Q: The target is a ChrR-like cupin domain-containing protein: MTIRINADFSQRIVVQPSDYHWVESPMPGVQRMMLDRVGGETARATSIVRYEPFSEFSPHIHSGGEEFFVLEGVFSDEHQRYGKGSYVRNPIGSSHTPKIGKEGATIFVKLQQFDEKDTEQKVIDTQTQPWFQGLVGGLKVMPLHEFESEHVALVKWAPNTQFTAHQHWGGEEIFVLEGTFHDEHGRYPKGSWLRSPHLSRHSPFTKEEGALIYVKTGHL

The starting design is an 89-residue minibinder: SREEENLKEALLLAGFLANILLNELVEDPRDYDHPYEYYISGDVIDIYIYVVKKGNAGQLEDYDYIEFSFRINFKDSSFEVSYRIFRRN

Computed backbone of the complex, before any changes:
Amino acid sequence: MTIRINADFSQRIVVQPSDYHWVESPMPGVQRMMLDRVGGETARATSIVRYEPFSEFSPHIHSGGEEFFVLEGVFSDEHQRYGKGSYVRNPIGSSHTPKIGKEGATIFVKLQQFDEKDTEQKVIDTQTQPWFQGLVGGLKVMPLHEFESEHVALVKWAPNTQFTAHQHWGGEEIFVLEGTFHDEHGRYPKGSWLRSPHLSRHSPFTKEEGALIYVKTGHL
Amino acid sequence: SREEENLKEALLLAGFLANILLNELVEDPRDYDHPYEYYISGDVIDIYIYVVKKGNAGQLEDYDYIEFSFRINFKDSSFEVSYRIFRRN
């Protein structure tokens, strides 16, 4: 059965922690909060995935690529351990064998979404990368990846920071890592996921909490 | 090397910021090429991105284009950005 979740990419979608619905995956010890999905087990998918401690898995191949960010715990494979704040890109055709220790792991993951020409394997520990000033005072940027129109970055918002309305050619996708993110449409606490369609506009801002967000643009 | 790593990071930053700005300046970014050049002086990297209609990058002096200018300082993690629009009469 093909599953379609938030599969109309022309629509703005918001999922907040209060909307979460955890579903058991076919792999034991793994639960998913599915954010968008088109297809079955080899679907184009964006999910939050939670791994129970001491989970082990068979090797598997990422036929459409895998991009993930470690939200909590430690995700490991035969190559290394990826702690909280790790950004990882595994290109099309790569494989690995996940192994989860006592910490468990929770990751934000995008599957089956790589351009076939985007072949860079990448591991970035964002806890050790420099931050740069953004376009306005109060913003700092940590760029993570670029391929053609696609850009991935972390953006840190100081408290009480405003950015003017702007158009998102190719869309914008945001995961709120810390604090609370706002725009004229609402309020988005930690764990919120926003997907804004091609050519959408909004005027984002923060209040006293500030925010840290994971952002991907140009892919929709 | 540190210089190579800094350059990669500077280009990623410049690309990310230029994309945000460009989306407000042109109707369809896919109609343009984005040749660039860079200069490194110690901890400072200057990046210039030239946005020109596809096919015209080799002769910027003959065509309209937008120049984004970035100066990125790796000693204090600051940057400056500006842009200018060049029109041919």
């Amino acid at each position: 059965m093909t599953i379609r979740i938030n599969a109309d990419f022309s629509q703005r979608i918001v999922v907040q922690p209060s909307d979460y619905h955890w579903v058991e995956s076919p792999m034991p010890g793994v639960q998913r909060m599915m954010l968008d999905r088109v297809g079955g087990e080899t679907a184009r998918a964006t999910s939050i995935v939670r791994y129970e401690p001491f989970s082990e898995f068979s090797p598997h191949i990422h036929s459409g690529g895998e991009e993930f960010f470690v939200l909590e715990g430690v995700f490991s494979d035969e190559h290394q351990r990826y702690g909280k704040g790790s950004y990882v890109r595994n290109p099309i055709g790569s494989s690995h064998t996940p192994k989860i220790g006592k910490e468990g792991a929770t990751i934000f993951v995008k599957l089956q979404q790589f351009d076939e020409k985007d072949t860079e394997q990448k591991v970035i520990d964002t806890q050790t990368q420099p931050w740069f000033q953004g376009l306005v005072g109060g913003l700092k940027v940590m760029p993570l990846h670029e391929f053609e129109s696609e850009h991935v970055a972390l953006v840190k918002w100081a408290p009480n920071t405003q950015f003017t309305a702007h158009q998102h050619w190719g869309g914008e996708e945001i995961f709120v890592l810390e604090g609370t993110f706002h725009d004229e449409h609402g309020r988005y606490p930690k764990g919120s996921w926003l997907r804004s369609p091609h050519l959408s506009r909004h005027s984002p801002f923060t209040k006293e909490e500030g925010a840290l967000i994971y952002v991907k643009t140009g892919h929709l | 090397s540190r210089e190579e790593e800094n350059l990669k990071e500077a280009l990623l930053l410049a690309g990310f910021l230029a994309n945000i700005l460009l989306n407000e300046l042109v109707e369809d970014p896919r109609d343009y090429d984005h040749p660039y050049e860079y200069y490194i002086s110690g901890d400072v990297i200057d990046i210039y991105i030239y946005v020109v209609k596809k096919g015209n990058a080799g002769q910027l002096e003959d065509y309209d284009y937008i120049e984004f200018s970035f100066r990125i300082n790796f000693k204090d993690s600051s940057f400056e950005v500006s842009y200018r629009i060049f029109r041919r009469n």

Where do they meet?

A: The binder's first helix lies across target strands bearing V141, P143, H151, A153, V155 and V215, and reaches H166, Q167 and R201. Target loops supply F132, Q133, L135 and W169, which meet that helix and the binder's strands and loops. Every residue numbered above 100 here is the target's; the rest are the binder's. All structures and effects on binding come from computer prediction, with no laboratory measurement behind them. Each trial is compared with the reference, the best design so far.

Q: The first trial pairs L12→Y with E24→D, both in the helix. L12 rests on the target's P143, H145 and E146. E24 touches H166, hydrogen-bonds to the Q167 backbone and forms a salt bridge with R201. What happens?

A: The variant scores far below the reference, and the prediction cannot place it reliably. Tyrosine may be too bulky, or aspartate too short to reach its partners; the pair cannot tell us which.

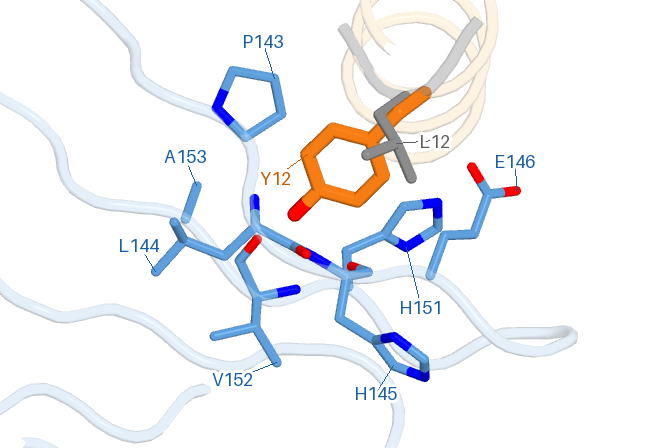
L12→Y overlaid on the earlier pose near P143, H145 and E146, with the old side chain gray, the new one orange and target residues blue. Here and below, any dashes link polar atoms that lie close in one sampled model; some don't hold up in repeat predictions, and the text doesn't count them.

Q: What about L12→N with I72→G, which removes a strand side chain lying against the target's F132?

A: The modelled interface deteriorates sharply, leaving no trustworthy pose. Both swaps give up hydrophobic surface, which probably costs packing.

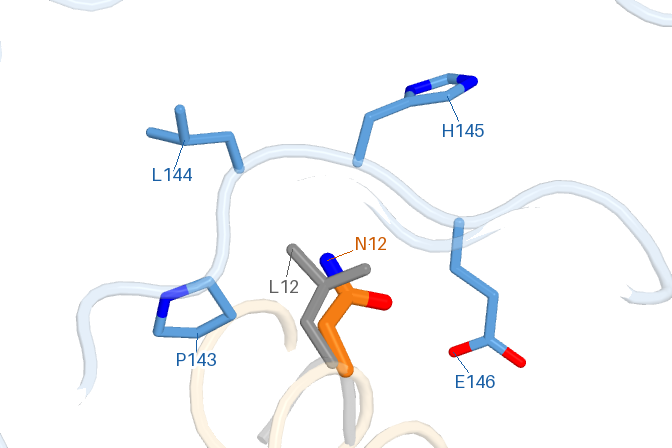
L12→N overlaid on the earlier pose, beside target residues P143 to E146.

Q: R30, in a binder loop, touches W169, and F79, on a strand, covers Q133 and G134. How do R30→L and F79→Y fare?

A: They score about level with the reference, which stays. Leucine still meets W169, and tyrosine hydrogen-bonds to the backbone of Q133 and G134. Those bonds may merely replace bonds to water.

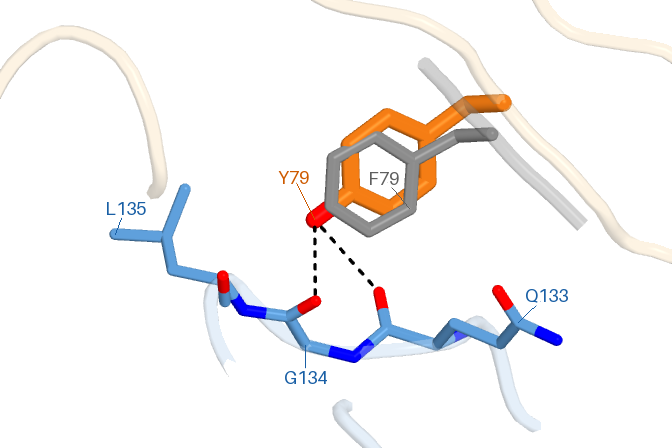
F79→Y beside the target's Q133, G134 and L135.

Q: F16 sits among V141, H151, A153, V155 and V215, while N23, farther along the helix, touches W169. What comes of F16→W with N23→R?

A: The outcome is essentially unchanged, and neither is kept. Tryptophan occupies much the same patch, arginine bonds to the W169 backbone, and the binder's N19 gains a hydrogen bond to T217. However, E9, L13 and I20 lose contact with F132, V141 and F163, respectively, so gains and losses may cancel.

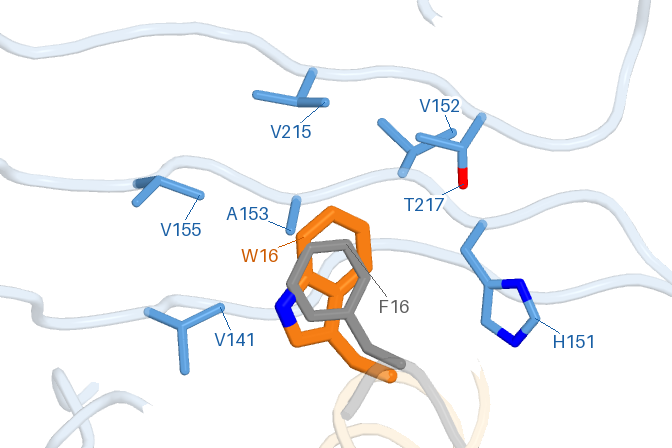
F16→W among the target's V141, H151, A153 and V215.

Q: And F16→L alone, in that same patch?

A: It scores far below the reference, with no dependable placement. Since the variant with tryptophan holds level, the patch seems to need a large aromatic side chain, and leucine probably leaves it underfilled.

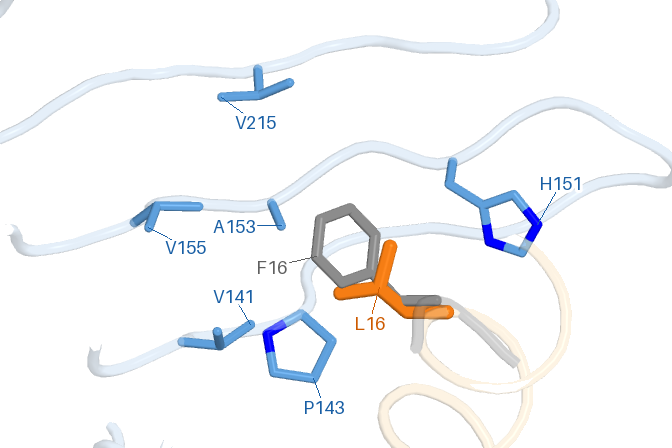
F16→L with the target's V141, A153, V155 and V215.

Q: E9, early in the helix, lies against P130 and F132, and S77, on a strand, also touches F132. What do E9→I and S77→G do?

A: The modelled interface improves, and this pair becomes the reference. I9 keeps the same partners, while G77 only grazes W131, F132 and Q133. Isoleucine plausibly suits proline and phenylalanine rings better than a charged glutamate does, though either swap could be responsible.

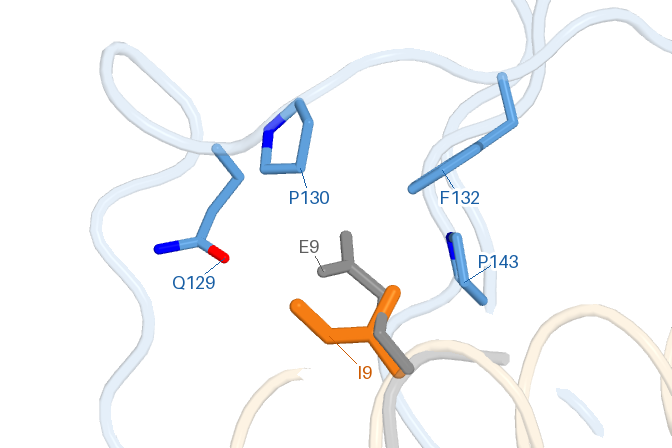
E9→I near the target's P130 and F132.

Q: In this reference, N23 just brushes Q167 and W169, and the loop residue P29 leans on W169. How about N23→L with P29→Y?

A: That trial scores far below the reference. Yet leucine reaches Q167, H168, W169 and L199, and tyrosine meets S149 and W169. The added contacts do not explain the drop.

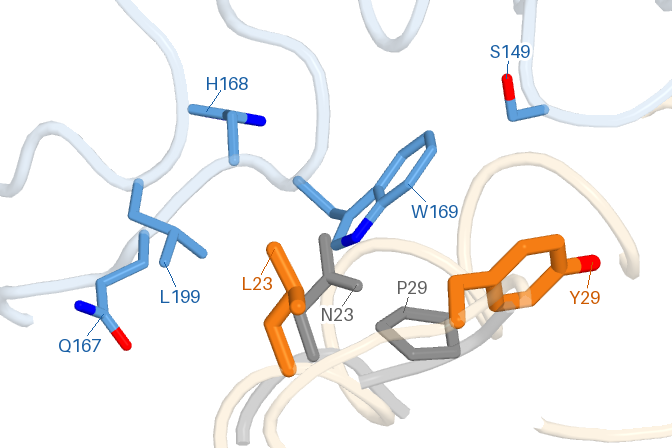
N23→L and P29→Y around the target's S149, Q167, W169 and L199.

Q: L12 now spans P143 through E146, and G77 makes only glancing contact. What follows from L12→V and G77→L?

A: The modelled interface deteriorates. Valine loses L144, and although L77 meets P130 and F132, the binder's L21 comes away from L135. The shorter valine may fit less well, or the bulk at 77 may shift the binder.

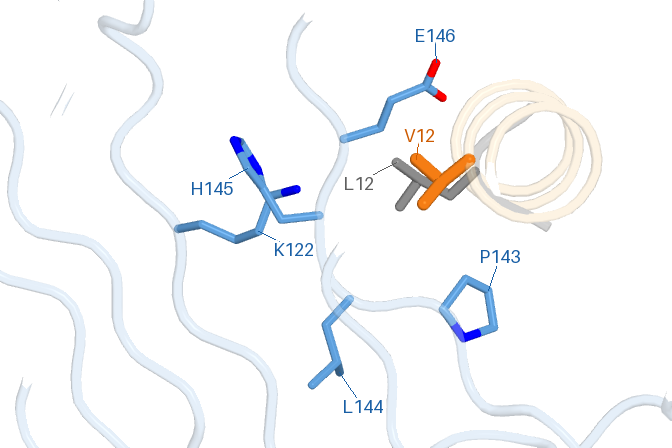
L12→V beside target residues P143 to E146.

Q: Two loop residues, P29 and F74, rest on W169 and F132, respectively. What is the result of P29→V with F74→I?

A: It scores above the reference, and both swaps carry forward. Each keeps its partner. Meanwhile N23 settles against W169 and bonds to its backbone, and F79 gains L135. The altered loops may let neighboring residues seat better, but neither swap can take sole credit.

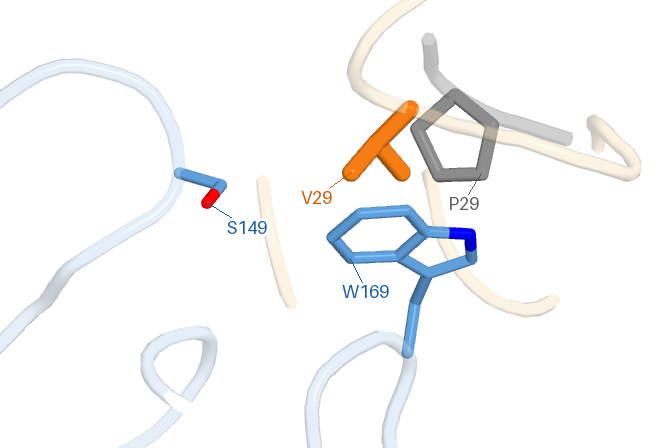
P29→V near the target's S149 and W169.

Q: What does L12→H do by itself, where leucine contacts P143, H145 and E146?

A: The modelled interface deteriorates greatly. Histidine touches the same residues, and the binder's K8 even gains a salt bridge to E120. The likely problem is chemistry or shape: a flat, polar ring substitutes poorly for leucine. That also fits the losing pairs containing tyrosine, asparagine and valine, if this spot favors leucine's size and nonpolar surface.

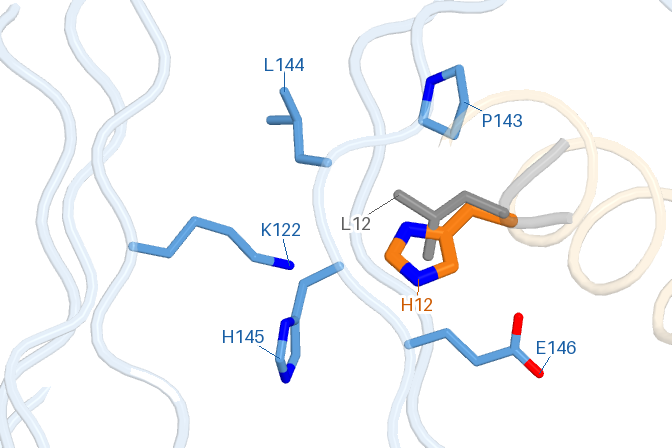
L12→H against the target's P143, H145 and E146.

Q: I20, in the helix, touches L135. D28, in a loop, lies against W169 and hydrogen-bonds to it. How do I20→W and D28→N compare?

A: Together they score below the reference. N28 preserves the contacts of aspartate, tryptophan adds F163 and H166, and R30 reaches S149, but N23 no longer packs against W169. The big ring may displace the helix, or the lost charge may matter.

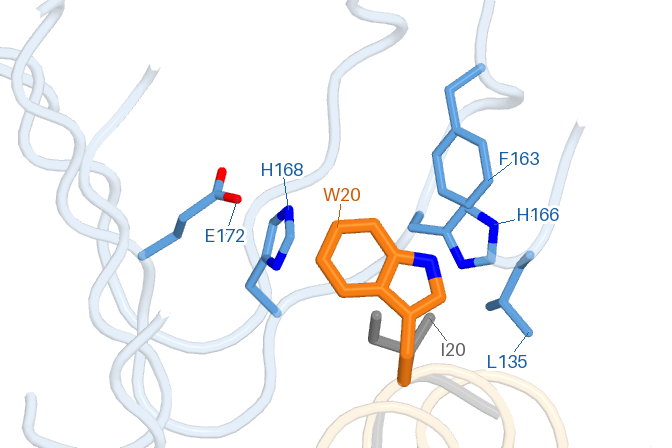
I20→W among the target's L135, F163 and H166.

Q: Take N23→S with R84→E. N23 contacts W169 and bonds to its backbone, while R84, on a strand, has no consistent target partner.

A: There is no appreciable change, so the reference stands. S23 uses its own backbone to bond with Q167, and E84 still finds no lasting contact. Asparagine's hold on W169 therefore looks replaceable.

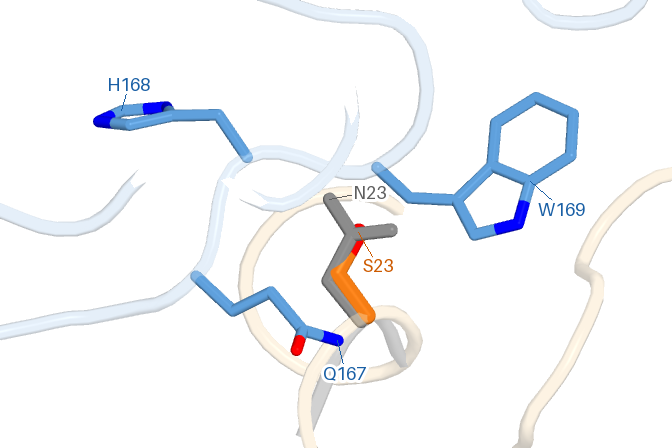
N23→S beside the target's Q167, H168 and W169.

Q: L13 sits on F132 and V141, and G77 now shares a backbone-to-backbone hydrogen bond with Q133. What of L13→P and G77→S?

A: This variant scores far below the reference, and its position on the target is uncertain. Proline tends to disrupt helices, making it the likelier cause, especially as the starting design accommodates serine at 77. The trial does not separate them, though.

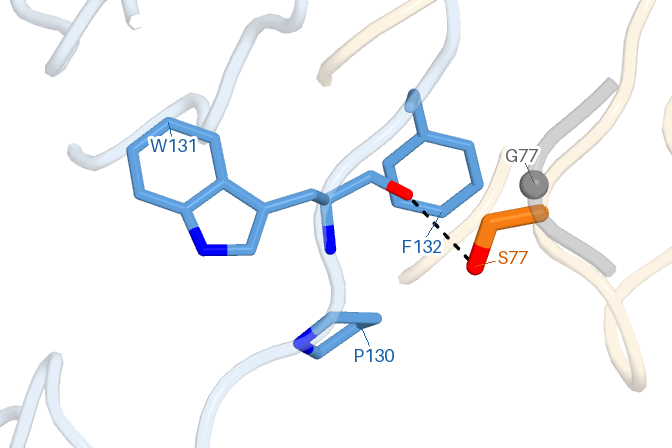
G77→S near the target's P130, W131 and F132.

Q: Suppose that same leucine changes by L13→E, alongside N23→F next to W169?

A: Again the modelled interface deteriorates severely, and no reliable arrangement emerges. Burying a charge against F132 and V141 is probably costly, although phenylalanine at 23 could contribute.

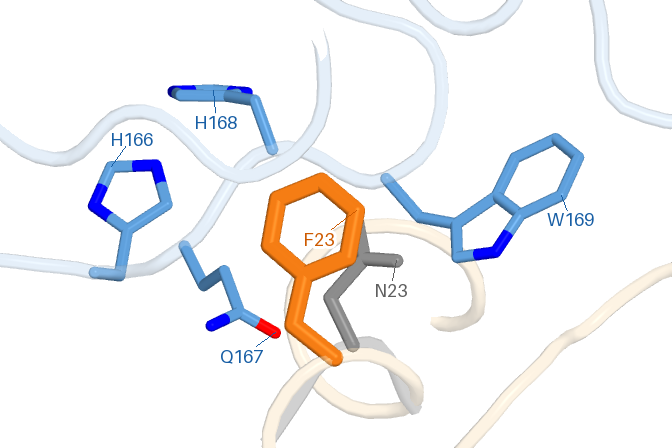
N23→F overlaid on the earlier pose, by target residues H166 to W169.

Q: G15, in the helix, scarcely reaches E146 and H151. E24 still engages H166, Q167 and R201. What happens with G15→N and E24→L?

A: The pair scores far below the reference. N15 hydrogen-bonds to E146 and F79 gains F132, but L24 keeps only H166, losing the hydrogen bond and salt bridge. L17 and I20 also leave L135, and N23 loses its packing against W169. Together with the earlier aspartate variant, this suggests that position 24 needs both charge and reach, though neither swap appears alone.

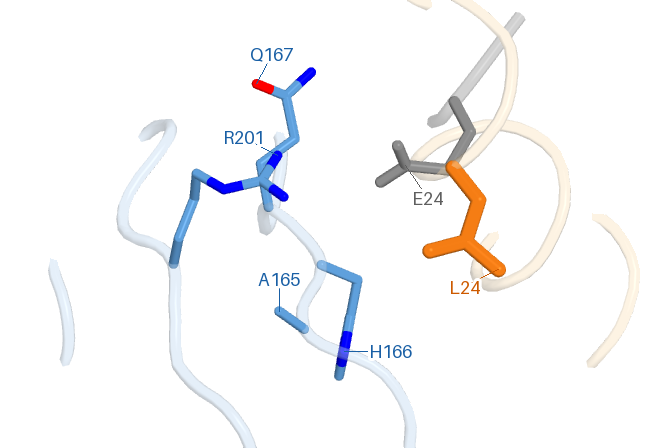
E24→L with the target's H166, Q167 and R201.

Q: D28 and V29 both rest against W169, with D28 hydrogen-bonded to it. How do D28→W and V29→F turn out?

A: The modelled interface deteriorates. W28 has no stable partner, and F29 only skims W169. N23 also slips off that ring, while gaining a bond to the Q167 backbone. Two large aromatics may be more than this loop can fit beside the tryptophan.

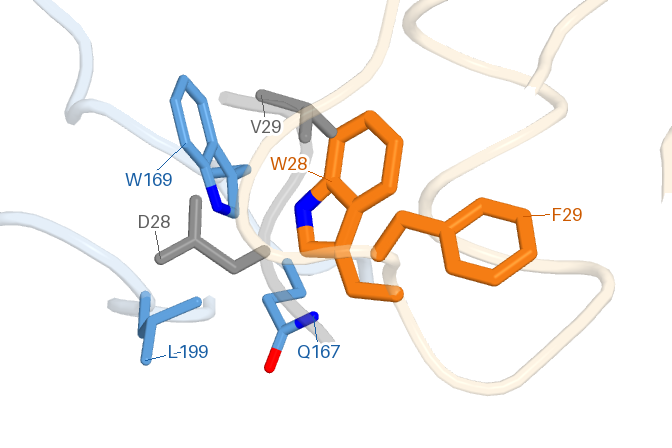
D28→W and V29→F near the target's Q167, W169 and L199, with the old binder overlaid on the new pose.

Q: F79 lies along Q133, G134 and L135, and its backbone bonds to Q133. What does F79→T do?

A: It scores above the reference and replaces it. Threonine keeps the backbone bond and adds one from its side chain to the Q133 backbone. The binder's V81 now meets L135, and N23 trades its hydrogen bond with W169 for one with Q167. Tyrosine also offered a hydroxyl here without a gain for its pair, so the benefit may come from a compact, strand-favoring residue that bonds at close range.

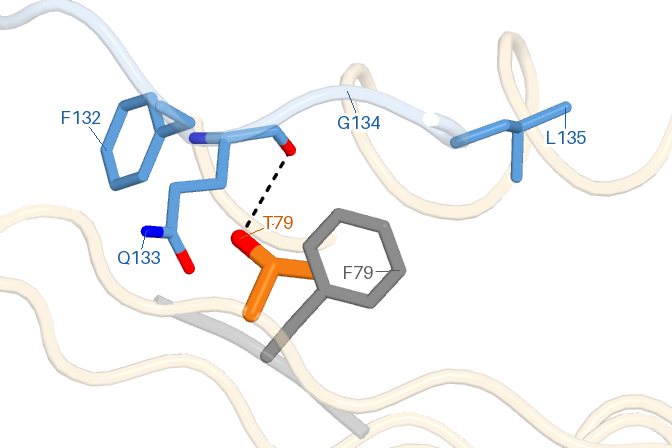
F79→T alongside target residues F132 to L135.

Q: Which design is best overall?

A: That one, carrying E9→I, P29→V, F74→I, S77→G and F79→T. It scores far above the start, and its interface is predicted with confidence.

Its sequence is: SREEENLKIALLLAGFLANILLNELVEDVRDYDHPYEYYISGDVIDIYIYVVKKGNAGQLEDYDYIEFSFRINIKDGSTEVSYRIFRRN

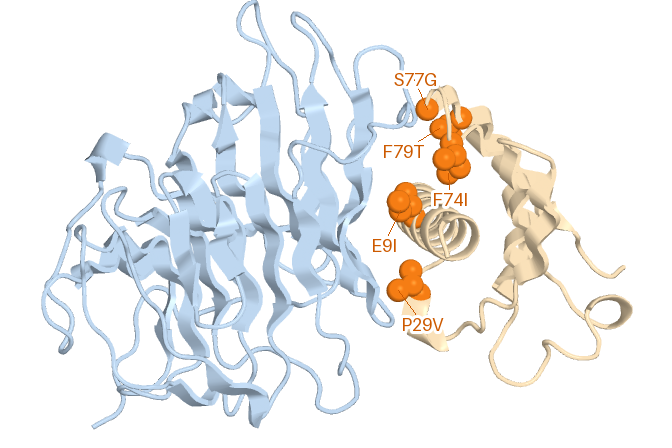
The final complex, with the target pale blue, the binder pale orange and side chains that differ from the start as orange spheres.

Q: So what does this target want from a binder?

A: The predictions favor a helix with a closely fitted hydrophobic face. The clearest preferences are leucine at 12, against P143, H145 and E146, and a large aromatic at 16, on the patch around V141 and A153. L13 covers F132 and V141, while L17, I20 and L21 gather around L135. Glutamate at 24 appears to anchor the helix to Q167 and R201.

Around the target's F132, they favor isoleucines at 9, 72 and 74. Glycine at 77 and threonine at 79 let a binder strand hydrogen-bond along Q133. Beside W169, modest side chains such as D28 and V29 do best, and position 23 tolerates several polar residues.

They disfavor replacing L12, shrinking F16, putting proline or charge at 13, shortening or neutralizing E24, and adding bulky hydrophobic groups at 20, 23, 28, 29 or 77. Apart from positions 12, 16 and 79, these lessons rest on paired swaps and are less certain. Throughout, extra contacts alone do not ensure better predicted binding; size and chemistry have to suit the spot.